Substitutions in an antibody against a Legionella response regulator

Our target is a response regulator transcription factor from Legionella.

Target sequence: MKKIKLYIVDDNEAICDALFLLLNSVYKDQLELKIFNHPAHFLQQYSPEWDGCLIVDMNIPSMSGLELVQEIKSNPCKLKIFMMSGSAKESIINTQLNYGIDEFIEKPFKTDLFLEKITNLI

Starting antibody Fv: VH: EVQLVQSGAEVKKPGSSVKVSCKASGGSLSDAILSWVRQAPGQGLEWMGVIALIFDFTNYAQKFQGRVTITADESTSTAYMELSSLRSEDTAVYYCARKGYGSLSPSALAYWGQGTLVTVSS VL: NFMLTQPHSVSESPGKTVTISCTRSSGSSDPLVVQWYQQRPGSAPTTVIYDNSNRASGVPDRFSGSIDSSSNSASLTISGLKTEDEADYYCQSHDASTQSIVFGGGTKLTVL

Structure prediction before any mutation:
């Protein structure tokens, strides 16, 4: 059975907790979910063999979501990239084209739209 | 420091409803994950349901599905648990409990209300 | 869905060490993550241990938590027992498949 593999990188613990509850409620036993509150912890475990979707916050104090994506994309990467940001500026669209970002959402976001975008990537 | 203060004890007749309040102070409820847990006299702890306000997400234990409604009013930092069609078996102390920061589990409860005794008797 | 099984009661003398077990029923492949709560008579529960081994704020270091993945179990260990430790203790874990909280049945600790 094909699992839905999701990875979350966001230093906002409240967002991570809420996403954990939401995503497990929706995808249930199909879901393999890993949550990282620090990009360094993600990078310590990351393998180029990982597939699925990386949901990453753009604004992380220690290392931005863009810097994290640049790091993992320096080698072949199987992950689909879903970026969360506090701003949906035109520059974010340009960044998506330049860094292989597959989907984007502006915080705060509606739950239905978020789930729809995830479903479209997987 | 987060404190949870619950409404006072209530005596109810079978077939009626009860609505217990839980007011948060010393912290915001807007990013809270808050559970309701009850304890019948001489019995253990029994989870009833959870609300995660960021996504307006609720989930209820199967036993209470259809009888329990958990809501919150962010403007007053108050959560509510309403239990309908009361029976004598619903006599219990009802607790609200909030997830603390720094835990890996979204259900790791750190702050507990003082409890609200609900007695259901004819 | 899983259950958490605790002994109904344990007892030990002041100054000694007691261990309260919490065993998760078979069938779950999720990593075991357990919280421990203390409830003194007539009082609300308070958190003692979260995430298997982290002490909650204000909890003395004589309280410790551990897990044993091979036996699918968790343990709360209280060393240097004091009469004030006499309470009911509950383990708790999260069931990700149903997004629910599972409590153990509770263990009454008596300090003789």

All structures and effects here are computed, so each verdict rests on a prediction rather than an experiment.

We begin with H:G102H, which is expected to reduce affinity. (H: and L: mark the antibody's heavy and light chains, target residues have no prefix, and each chain is numbered sequentially.) This glycine in CDR-H3 makes a backbone hydrogen bond to E13. With histidine, the antibody cannot be placed reliably on the target, so we can only infer that the loop needs glycine's small size or flexibility. The starting antibody remains our working design.

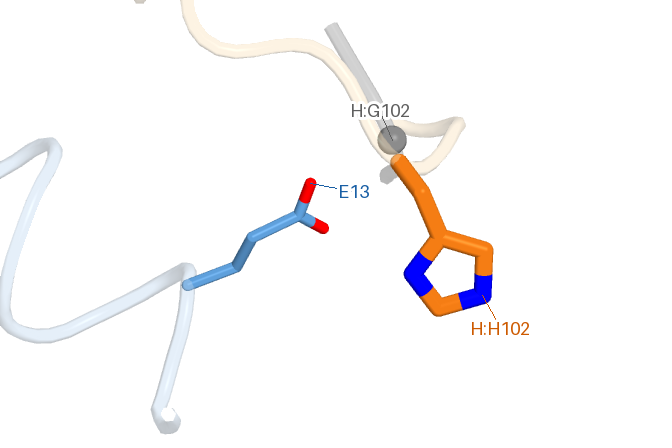
H:G102H near target E13, with the old side chain in gray, the new one in orange and the target in blue. Throughout, dashed lines are the polar contacts of just the one model drawn; the text counts only contacts that most of the models share.

Next door, H:S103D is predicted to be harmful. The serine also makes a backbone hydrogen bond to E13, and the variant yields no trustworthy complex. Aspartate would bring a negative charge close to that glutamate, so repulsion is a reasonable guess. We keep the serine.

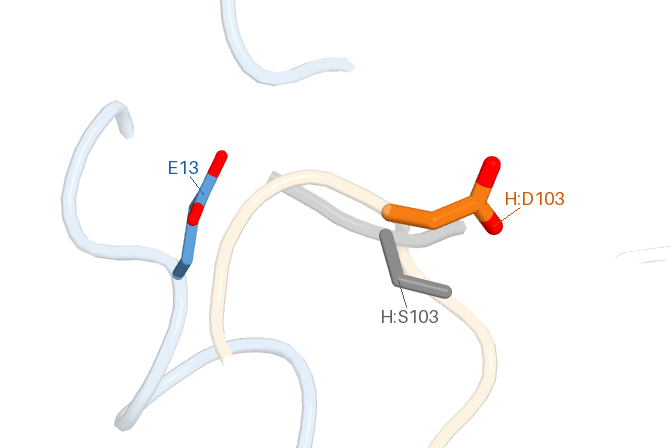
H:S103D beside target E13.

Further along CDR-H3 comes H:P106V, and the predicted effect is positive. Valine rests against D17, F20 and L21, just as proline does, while the hydrogen bond from H:S103 to E13 disappears. The contacts alone therefore don't explain the gain. Perhaps a branched side chain fits this helical surface better, or the loop benefits from losing proline's backbone constraint. H:V106 enters the working design.

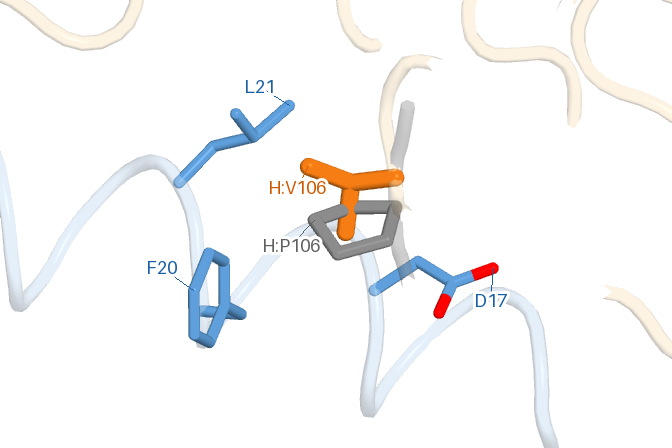
H:P106V with target D17, F20 and L21.

Now take the pair H:I54T/H:V106P, which is expected to hurt badly. In the working design, H:I54 of CDR-H2 lies against A14, I15 and A18, and H:V106 covers D17, F20 and L21. The variant has no dependable binding mode. Proline undoes the previous gain, and threonine probably adds to the cost by offering a smaller, polar side chain to a nonpolar patch. Neither is kept.

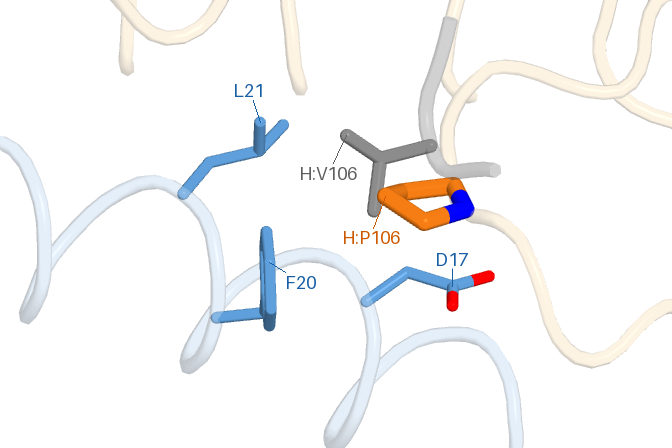
H:V106P, one substitution of the pair, with target D17, F20 and L21.

For H:A52W, the predicted effect is strongly negative. This CDR-H2 alanine touches A18, and two alanines in contact imply a very close approach to the target helix. We get no reliable structure with tryptophan, most likely because there is no room for its rings. Alanine stays.

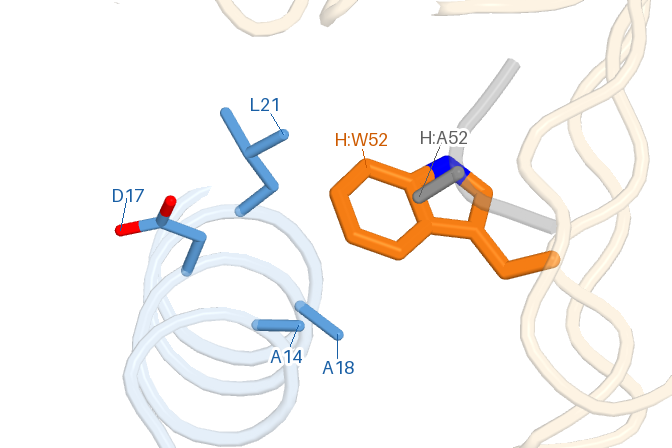
H:A52W among target A14, D17, A18 and L21.

In the same loop, H:F55L is expected to enhance affinity. Phenylalanine contacts A18, L19, L22 and F109 and makes a backbone hydrogen bond to T111. Leucine keeps those hydrophobic partners and trades the hydrogen bond for packing against T111. The patch seems to accommodate a smaller, more adaptable aliphatic group better than a rigid ring. We carry H:L55 forward.

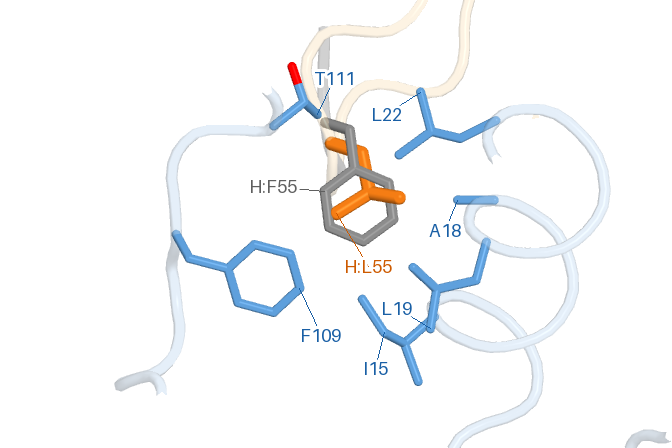
H:F55L with target I15, A18, L19, L22, F109 and T111.

Our next variant, H:A52R, is predicted to be very harmful. Where alanine sits against A18, arginine leaves us without a credible complex. Arginine and tryptophan differ greatly in chemistry but are both large, which points to space as the limit here. Burying a charge could add a further penalty. The working design is unchanged.

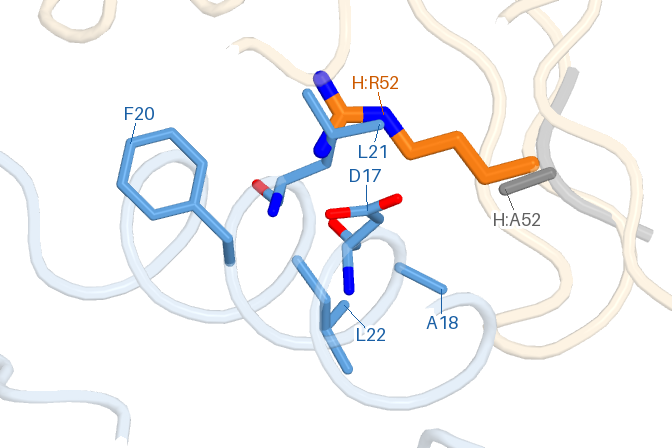
H:A52R, overlaid on the working design's pose, with target D17, A18, F20, L21 and L22.

Over on the light chain, L:I101F is expected to help. Neither isoleucine nor phenylalanine makes a consistent target contact from this CDR-L3 position. What changes is that L:H94 regains a contact with F20 seen in the starting antibody. The benefit may be indirect, with the larger ring supporting the loop in a useful shape. L:F101 joins the working design.

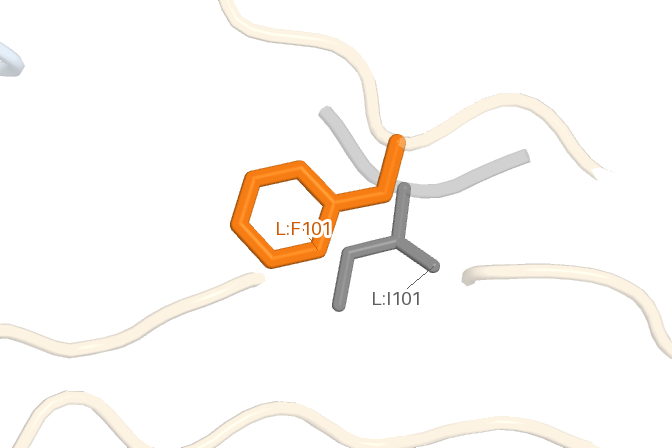
L:I101F, with no target residue near enough to be drawn.

In CDR-H1, H:I33M is expected to reduce affinity. Both side chains lie against D17 and L21, but in the variant H:F57 loses touch with S25. Methionine is longer and more flexible than isoleucine, and it may shift how the heavy chain sits on the helix. We stay with isoleucine.

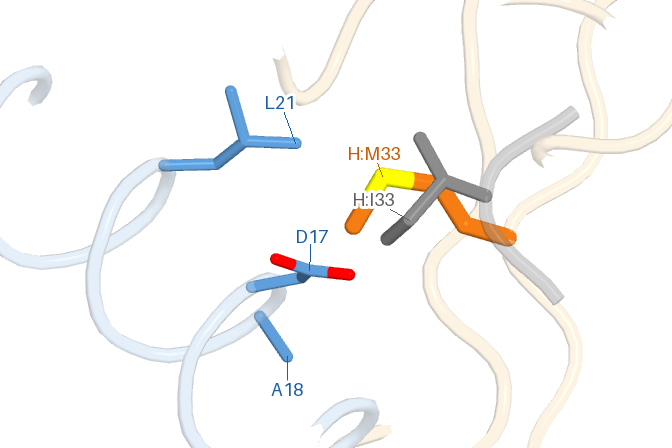
H:I33M with target D17, A18 and L21.

What about H:L55F, on the current background? The predicted effect is negative. Phenylalanine meets the same residues as leucine: A18, L19, F109 and T111. Elsewhere, H:I54 picks up A18 and L:Q99 loses L21, as though the ring nudges the whole interface. Comparisons in both directions now favor leucine, and we retain it.

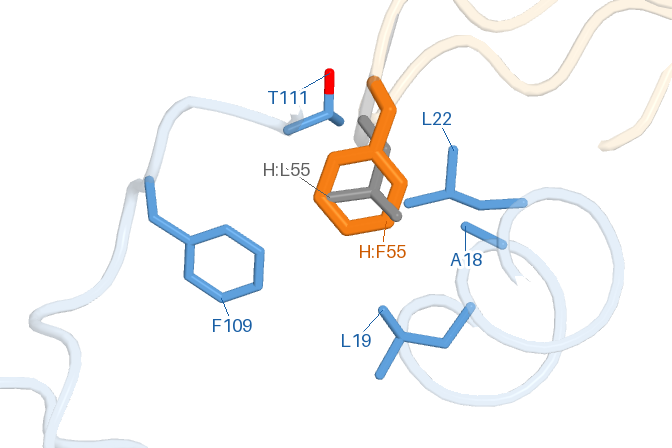
H:L55F with target A18, L19, L22, F109 and T111.

Taken alone, H:V106P is predicted to be harmful. Proline still reaches F20 and L21 but gives up valine's contact with D17. That cannot be the whole explanation, because proline does touch D17 in the starting antibody and is less favored there too. A difference in fit or loop geometry would account for both results. Valine remains.

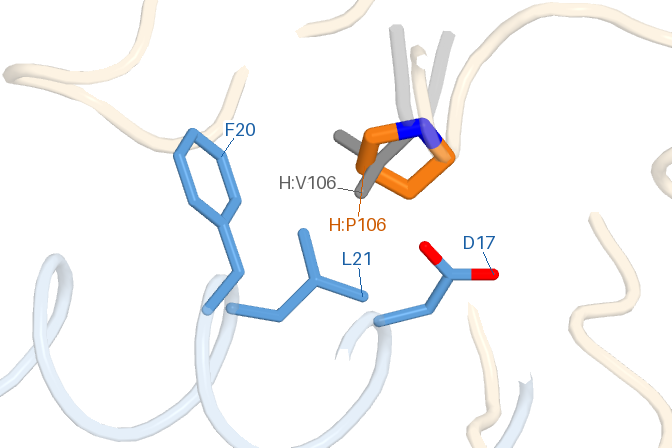
H:V106P beside target D17, F20 and L21.

The combination H:F57M/H:V106R is expected to reduce affinity sharply. Beforehand, H:F57 in CDR-H2 spans L21, L22 and S25, while H:V106 meets D17, F20 and L21. Afterward, the placement of the antibody is too uncertain to read. Losing a broad aromatic surface could matter, as could pushing a long, charged side chain against F20 and L21, even with the acidic D17 nearby. We cannot separate the two, and we take neither.

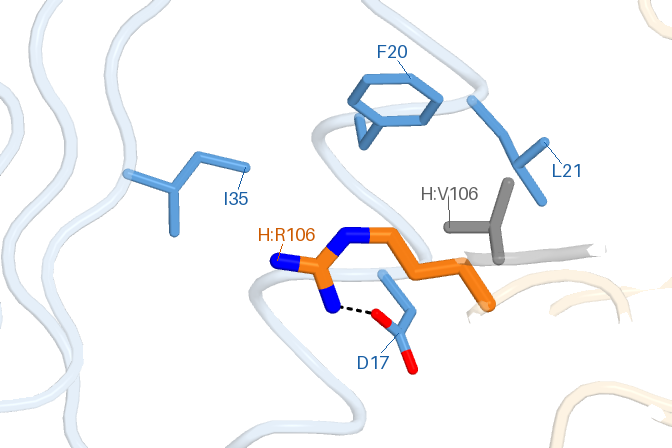
H:V106R, one substitution of the pair, with target D17, F20, L21 and I35.

With H:L55F/H:K99R, the predicted effect is strongly negative. H:L55 normally covers A18, L19, F109 and T111, and H:K99 in CDR-H3 forms salt bridges with E13 and D17. No convincing complex emerges for the variant. H:L55F alone costs less on this same background, which suggests that arginine adds to the damage. It preserves the charge, but its broad, flat tip may not fit where lysine's compact amine does. Both substitutions are dropped.

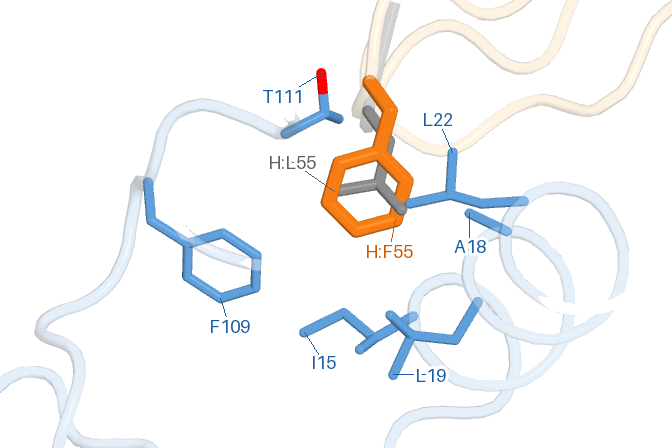
H:L55F, one substitution of the pair, with target I15, A18, L19, L22, F109 and T111.

Back in CDR-H2, H:I54F is expected to hurt a great deal. Isoleucine touches both A14 and I15, whereas phenylalanine holds on to I15 only. Being hydrophobic is apparently not enough, and the ring may be too bulky to settle against this part of the helix. Isoleucine keeps its place.

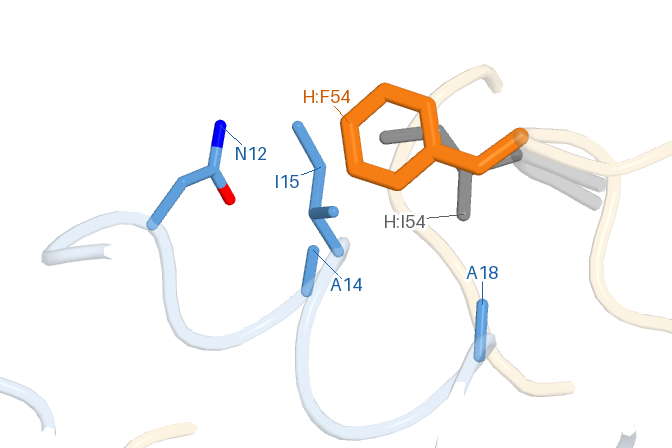
H:I54F with target N12, A14, I15 and A18.

In CDR-L3, L:A96I/L:Q99N is predicted to be helpful. Alanine only grazes F20 and N24, and the larger isoleucine packs against both. Glutamine lies along L21, N24 and S25, while the shorter asparagine makes hydrogen bonds to the backbone of L21 and to S25. L:F101 now reaches L21 as well. Fuller packing and better placed polar groups could each contribute, but neither substitution is tested alone. We keep both.

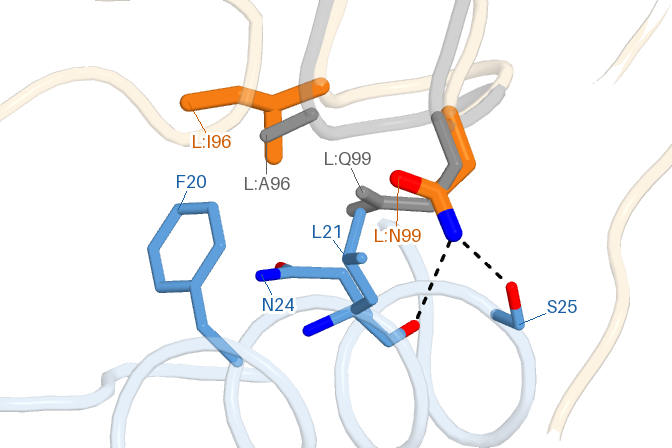
L:A96I/L:Q99N with target F20, L21, N24 and S25.

That gives us the best design of the series, H:F55L/H:P106V/L:A96I/L:Q99N/L:I101F, which is predicted to bind far better than the starting antibody.

Final sequence: VH: EVQLVQSGAEVKKPGSSVKVSCKASGGSLSDAILSWVRQAPGQGLEWMGVIALILDFTNYAQKFQGRVTITADESTSTAYMELSSLRSEDTAVYYCARKGYGSLSVSALAYWGQGTLVTVSS VL: NFMLTQPHSVSESPGKTVTISCTRSSGSSDPLVVQWYQQRPGSAPTTVIYDNSNRASGVPDRFSGSIDSSSNSASLTISGLKTEDEADYYCQSHDISTNSFVFGGGTKLTVL

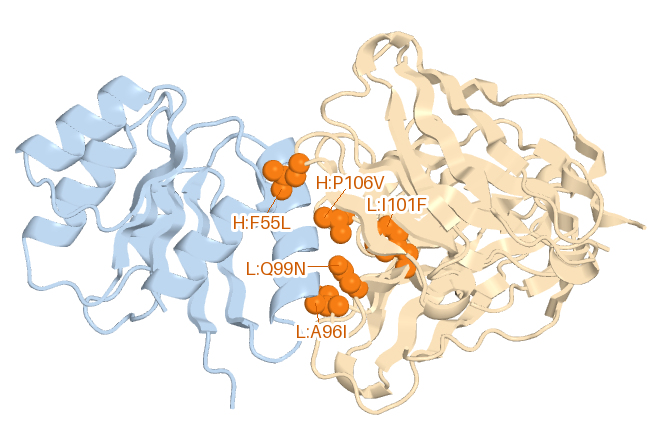
The whole final complex, with the target in pale blue, the antibody in pale orange and the side chains that differ from the start as orange spheres.

So what does this target want from a binder? The predictions favor close coverage of its helical surface from E13 to S25, extending to F109 and T111. At the acidic end, they favor lysine at H:99 to pair with E13 and D17, and glycine at H:102 for a backbone hydrogen bond to E13. Across the largely hydrophobic middle, they favor moderately sized aliphatic side chains, namely H:I33, H:I54, H:L55 and H:V106, with the tiny H:A52 opposite A18. The ring of H:F57 covers L21, L22 and S25, though its role is never isolated. From F20 to S25, the favored light chain combines packing by L:H94, L:I96 and L:F101 with hydrogen bonds from L:N99.

The same predictions argue against bulk at H:52, aromatic rings at H:54 and H:55, methionine at H:33, histidine at H:102, aspartate at H:103 and proline at H:106. Threonine at H:54, methionine at H:57 and arginine at H:99 or H:106 also look unfavorable, although that evidence comes only from paired substitutions.